# Fitting a minibinder to the helices of a HicB family antitoxin

The surface covered by the binder consisted of two helices and their connecting loop, near the C-terminus of a HicB family antitoxin from Dysosmobacter. It offered leucines and a tryptophan interspersed with polar and charged side chains.

Target sequence: MGTKKITLRIPENDYAIIEHKALESHLSLNQYLIRCGCDNGVGGARHLTDLMGRLGRLYDTTQRAKELPQLKEDVFQWRDDTMALIERMA

Starting binder, 91 residues: SDEDLKKEIVKQIKEMLEVIKALIKLILKDEDEDSESKKKKMRIIKIIVRLLEKILDKVFPEDDEDEDVKEARKGLKEVYELIEEFKKKNQ

The predicted pose of the binder on its target:
Amino acid sequence: MGTKKITLRIPENDYAIIEHKALESHLSLNQYLIRCGCDNGVGGARHLTDLMGRLGRLYDTTQRAKELPQLKEDVFQWRDDTMALIERMA
Amino acid sequence: SDEDLKKEIVKQIKEMLEVIKALIKLILKDEDEDSESKKKKMRIIKIIVRLLEKILDKVFPEDDEDEDVKEARKGLKEVYELIEEFKKKNQ
């Protein structure tokens, strides 16, 4: 099929790191970014993303239950704590 | 209805526990990933597992005879066993 063309704005420090890693892998910058985006090179990252989506659905389901008001408060706090943790790890 | 929502909650928890078990097993068997990266993933997993346990405890009595609830609690126990295995290996 065809290719898609995109433009990326990358901070200079990040660019230097990515370029070095691509060179060590004997890949062009373009090939390296494609490989990283398509491959599961960050072990288990796909499962963590899946879990986050599932957690969002579980949160929505618990918010619709009328008989579980205390659960609603706990889930709000836990969601915020989890999102903050995940953001610090990215 | 709330009963339909409770059934959906248990179903979602069971599915999440299966994903969590698979993820921990991958972390345990990965020889290339460094220890600090593994520990970060385990912290996120522990937080999710504690939430799932809280939801089960608040929605269903501990002695609930529903097969789906019993399966979810068994899955939770299996996850805690895998977490203990990780702690022993990674100090």
């Amino acid at each position: 099929m065809g290719t898609k063309k995109i433009t990326l704005r990358i901070p200079e420090n990040d660019y230097a790191i990515i370029e070095h890693k691509a060179l060590e892998s004997h890949l062009s910058l373009n090939q390296y970014l494609i490989r990283c985006g398509c491959d599961n090179g960050v072990g288990g990252a796909r499962h963590l993303t899946d879990l986050m989506g599932r957690l969002g659905r579980l949160y929505d389901t618990t918010q619709r239950a009328k008989e579980l008001p205390q659960l609603k408060e706990d889930v709000f706090q836990w969601r915020d704590d989890t999102m903050a943790l995940i953001e610090r790890m990215a | 209805s709330d009963e339909d929502l409770k059934k959906e909650i248990v179903k979602q928890i069971k599915e999440m526990l299966e994903v969590i078990k698979a993820l921990i097993k991958l972390i345990l068997k990965d020889e290339d990933e460094d220890s600090e990266s593994k520990k970060k993933k385990m912290r996120i997993i522990k937080i999710i597992v504690r939430l799932l346990e809280k939801i089960l405890d608040k929605v269903f009595p501990e002695d609930d005879e529903d097969e789906d609830v019993k399966e979810a609690r068994k899955g939770l126990k299996e996850v805690y066993e895998l977490i203990e295995e990780f702690k022993k290996k990674n100090q």

Binder helix 1 lay along the target from H47 to the loop at E67, while helix 2 met target L71 through M89. Each mutant was made from, and compared with, the best design so far, called the reference. All structures and binding effects here came from computation, not measurement.

## 1. A22D

The A22D mutant gave a predicted gain in affinity. The alanine in helix 1 had made no steady contact, whereas aspartate just reached target H47. A carboxylate can pair favorably with histidine, although so faint a contact explained the gain only tentatively. A22D was carried forward.

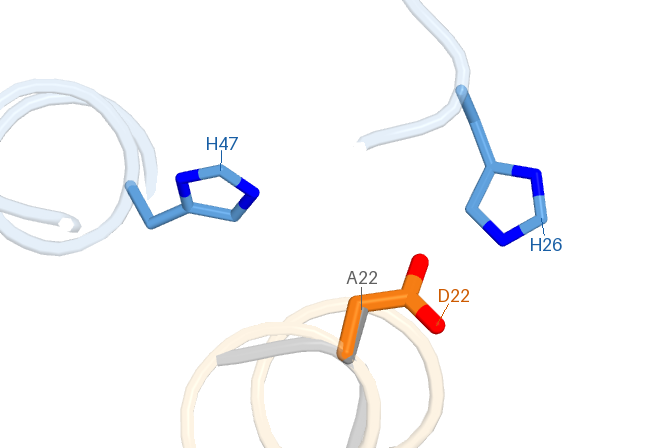
A22D with target H26 and H47; in the close-ups, old side chains are gray, new ones orange and target residues blue. Each close-up shows one of several predicted models, with close polar atoms joined by dashes; a bond that most other predictions lack is treated as absent in the text.

## 2. D32Q

Carrying D32Q, the binder was predicted to bind about as well as the reference. Neither side chain at this loop position engaged the target steadily, so the lost charge apparently mattered little. The reference stood.

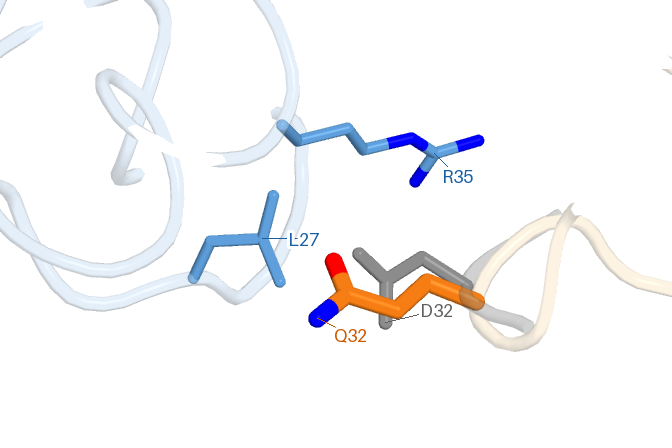
D32Q with target L27 and R35.

## 3. D22E and L23F

Given D22E and L23F, the mutant was expected to roughly equal the reference. Glutamate grazed target R46 as well as H47, and phenylalanine covered the same target G44, H47 and L48 as leucine had. The larger side chains found no substantial new partner, and neither was kept.

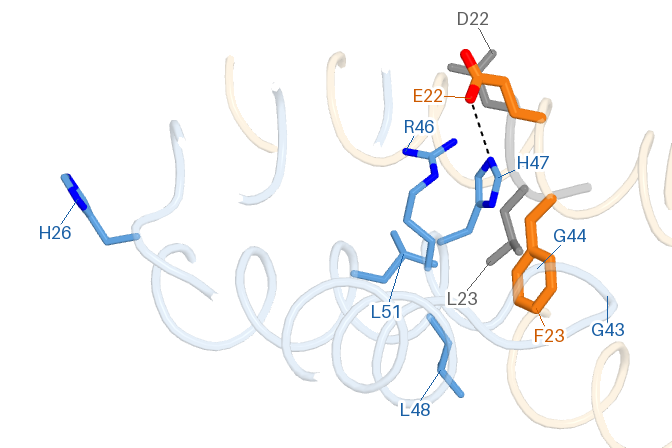
D22E and L23F with target G44, R46, H47 and L48.

## 4. L5P

L5P left predicted affinity essentially unchanged. Leucine had rested on target R64 and A65; proline retained only A65. Proline usually disrupts helices, but was perhaps tolerated this near the start of helix 1. Leucine stayed.

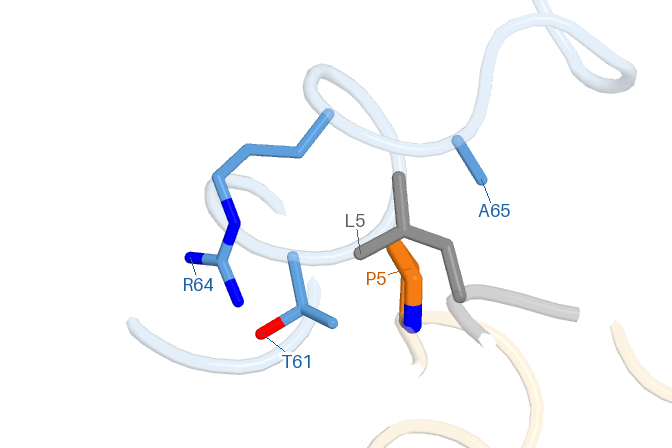
L5P with target T61, R64 and A65.

## 5. K54M

With K54M, the binder was predicted to bind better than the reference. The helix 2 lysine had formed a salt bridge with target D74, whereas methionine lay against both D74 and V75. Nonpolar packing seemed to be worth more here than an ion pair, which must compete with water. The change was retained.

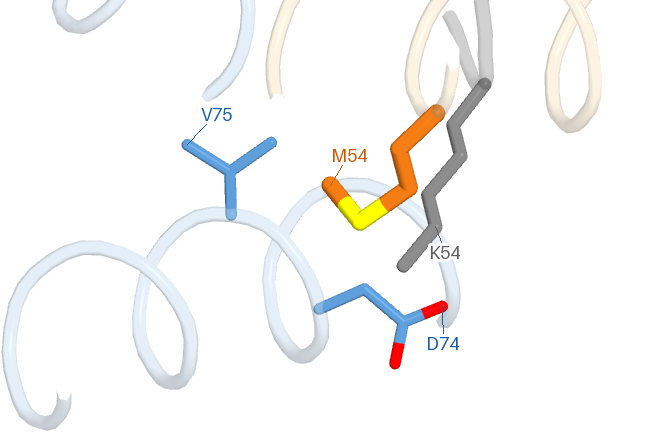
K54M with target D74 and V75.

## 6. L5I and L23W

The mutant bearing L5I and L23W was expected to surpass the reference. Isoleucine added target T61 to the existing contacts with R64 and A65. Tryptophan kept target H47 and L48 and exchanged G44 for L51, spreading its broad ring over the leucines. Binder D2 also gained a hydrogen bond to the backbone of target K66. Either change could have supplied the benefit, and both were carried forward.

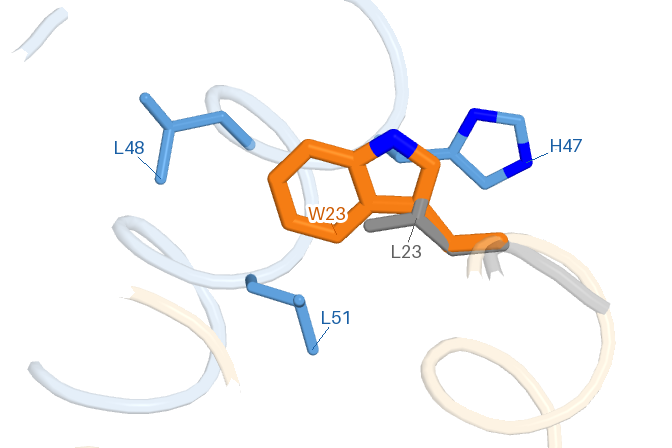
L23W with target H47, L48 and L51.

## 7. K6R and W23Q

K6R with W23Q produced a predicted loss of affinity. Lysine had packed against target L68, while arginine only brushed E67 and L68. Glutamine held target H47 but gave up L48 and L51. Uncovering those leucines was a plausible cause, though the arginine may have contributed. Both changes were discarded.

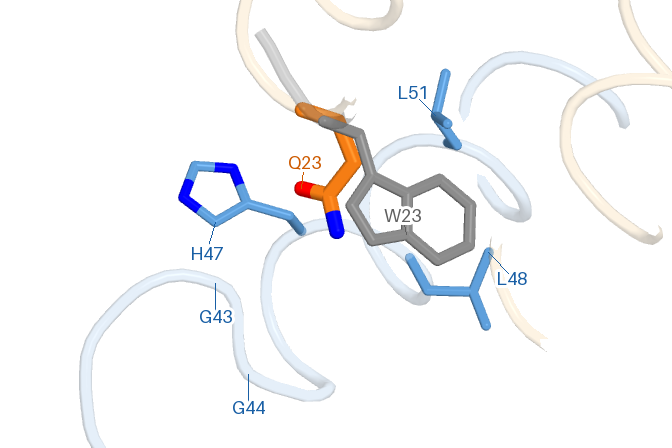
W23Q with target H47, L48 and L51.

## 8. V19I

Carrying V19I, the binder matched the reference in predicted binding. Valine in helix 1 already met target L51 and R54, and isoleucine extended to H47. The extra methylene brought no evident advantage, so valine remained.

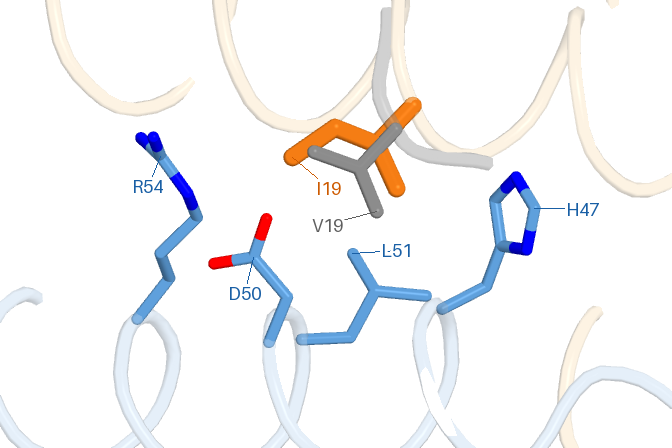
V19I with target H47, L51 and R54.

## 9. D22E

Given D22E alone, the mutant was expected to bind much like the reference. Aspartate had skimmed target H47, and glutamate skimmed both R46 and H47. Either acid appeared adequate at this edge of the interface, and aspartate stayed.

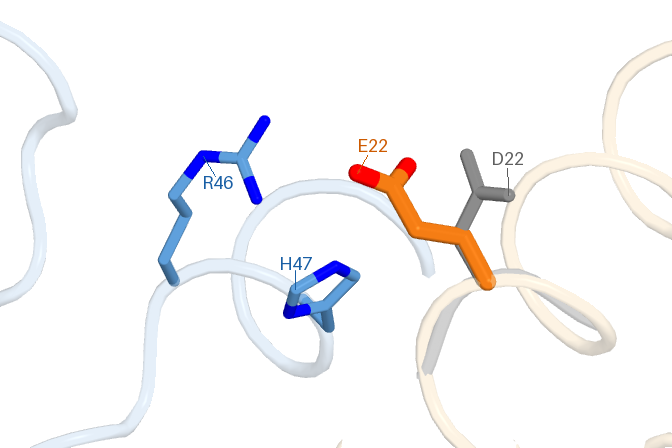
D22E with target R46 and H47.

## 10. I13S and K40E

For I13S with K40E, the predicted affinity was about level with the reference. Serine lost the isoleucine's contact with target L58, which binder M16 now reached. In helix 2, glutamate settled against target M89, which lysine had hardly touched. These shifts may have offset one another or simply been minor. Neither change was adopted.

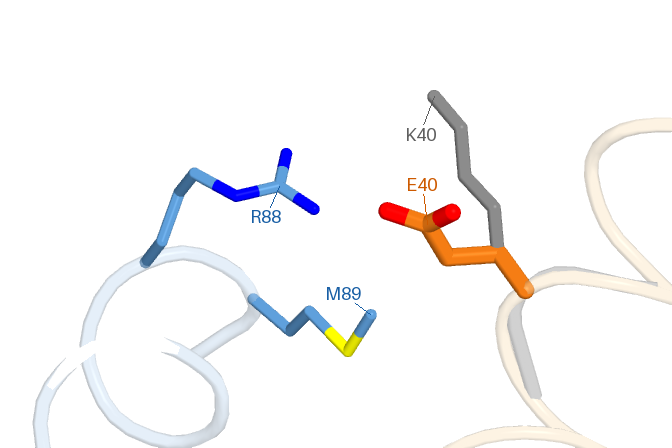
K40E with target R88 and M89.

## 11. E33D and I48V

With E33D and I48V, the binder was predicted to bind on a par with the reference. Binder loop position 33 made no steady contact with either acid. Valine in helix 2 preserved the isoleucine's packing on target L51 and L55, suggesting that a slightly smaller branched side chain sufficed. The reference was unchanged.

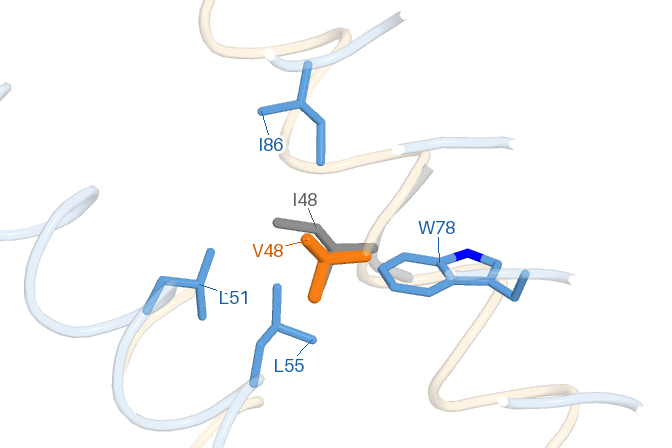
I48V with target L51, L55 and W78.

## 12. I9M, L26N and I47L

Given I9M, L26N and I47L, the mutant was expected to outperform the reference. Methionine kept target L58 and T62 and also reached L71, spanning both target helices. Asparagine, like the leucine before it, scarcely touched target H47. Binder L47 retained target T82, traded packing on W78 and I86 for L85, and made a backbone hydrogen bond to W78.

Elsewhere, binder D22 now formed a hydrogen bond with target H47, and binder L51 gained target V75. A closer overall fit seemed likely, but no single change could be credited. All three were carried forward.

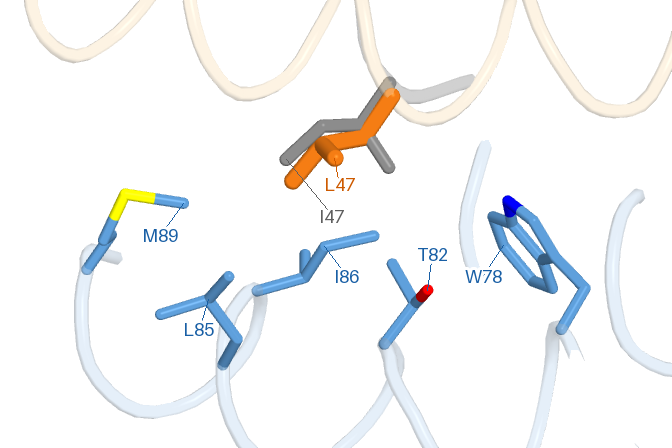
I47L with target W78, T82, L85 and I86.

## 13. V19I, D22E and L51V

Combining V19I, D22E and L51V led to a large predicted loss of affinity. Isoleucine kept the valine's contacts with target H47, L51 and R54, but glutamate lost the hydrogen bond to H47. In helix 2, binder V51 touched target W78 and no longer reached V75.

The first two changes had each been neutral earlier, which cast suspicion on L51V. Those tests, however, predated the hydrogen bond from binder D22, so its loss may also have counted. The mutant was set aside.

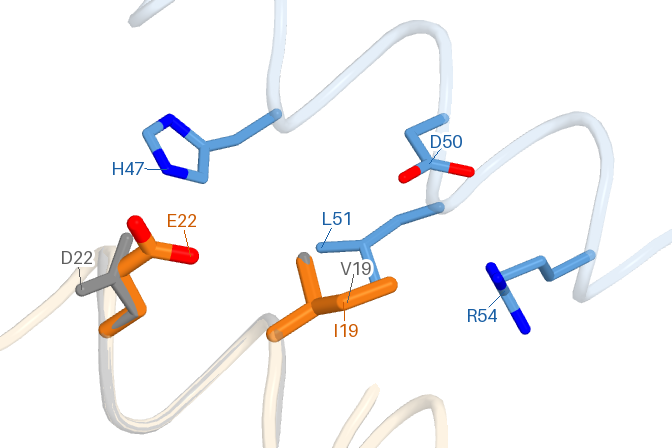
V19I and D22E with target H47, D50, L51 and R54.

## 14. L51S

Carrying L51S, the binder was predicted to bind far worse than the reference. Serine, like valine, retained target W78 but lost V75, and the backbone hydrogen bond from binder L47 to target W78 disappeared. This single change showed how much the prediction depended on the leucine, probably because shorter side chains left a hydrophobic space unfilled. Leucine was kept.

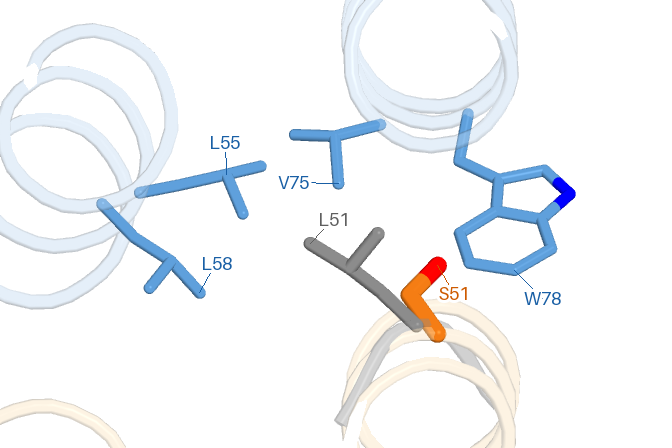
L51S with target L55, L58, V75 and W78.

## 15. I44L and I48G

Given I44L and I48G, the mutant was expected to fall far short of the reference. Binder L44 kept target I86 but shifted from L48 and M89 to T82 and L85. Glycine abandoned target L51 and L55 and only grazed W78. It could have both opened a cavity and destabilized helix 2, although its effect was not separated from that of I44L. Neither change was retained.

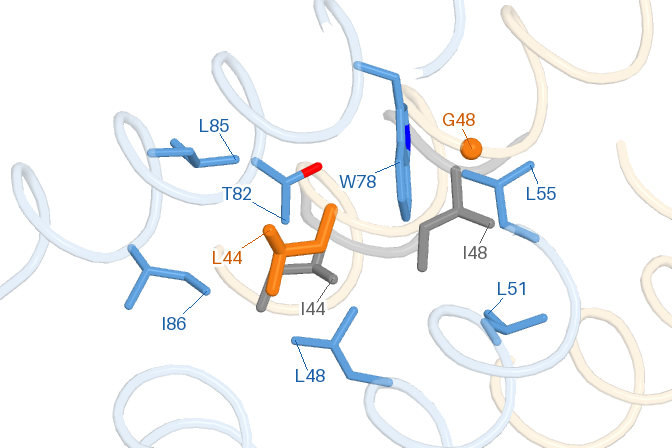
I44L and I48G with target L48, L51, L55, W78, T82, L85 and I86.

## 16. M9S, M16Y and W23Y

M9S, M16Y and W23Y together caused a large predicted drop in affinity. The mutant could not be placed reliably on the target, so its contacts were unknown. In the reference, binder M9 had covered target L58, T62 and L71; M16 had covered L51, R54, L55 and L58; and W23 had covered H47, L48 and L51. Altering three broad contacts in helix 1 may have removed packing or introduced crowding. The reference stood.

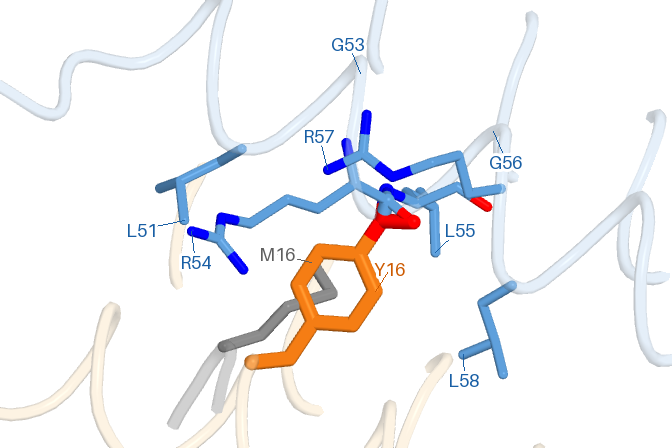
M16Y with target L51, R54, L55 and L58.

## What the target favored

The best design was mutant 12, carrying L5I, I9M, A22D, L23W, L26N, I47L and K54M. Its predicted binding was far better than that of the starting design, and its interface was modelled with confidence.

Final binder: SDEDIKKEMVKQIKEMLEVIKDWIKNILKDEDEDSESKKKKMRIIKLIVRLLEMILDKVFPEDDEDEDVKEARKGLKEVYELIEEFKKKNQ

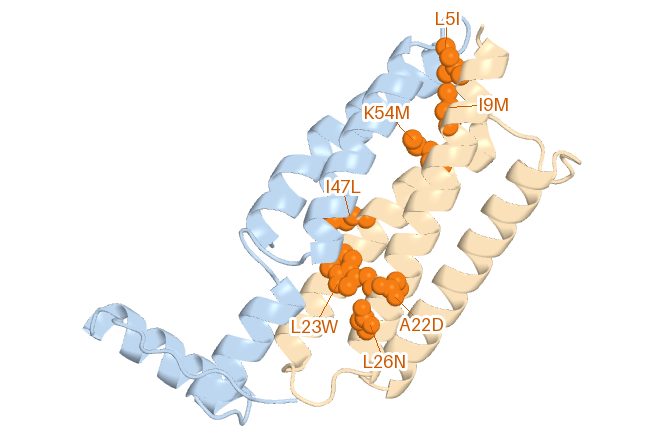
The whole final complex, with the target pale blue, the binder pale orange and side chains that differ from the start as orange spheres.

The predictions favored broad nonpolar coverage of target L48, L51, L55, L58 and L71. Binder helix 1 supplied it through flexible methionines at 9 and 16 and a large aromatic ring at 23, with valine or isoleucine at 19. Helix 2 contributed aliphatic residues at 44, 47 and 55, and isoleucine or valine at 48. The clearest preferences, each isolated by a single change, were for leucine at binder 51, against target V75 and W78, and methionine over lysine at binder 54.

Polar contacts bordered this core. An acid was favored at binder 22, beside target H47. Binder E15 and K58 formed salt bridges with target R54 and D74, respectively, and binder D2 and Q12 hydrogen-bonded to the target loop and T61, though none of these four was varied. Changes at binder loop positions 32 and 33 made little difference.

The predictions argued chiefly against shortening binder L51. Less directly, because other changes accompanied them, they disfavored glycine at binder 48, glutamine at 23, and replacing several large helix 1 contacts at once.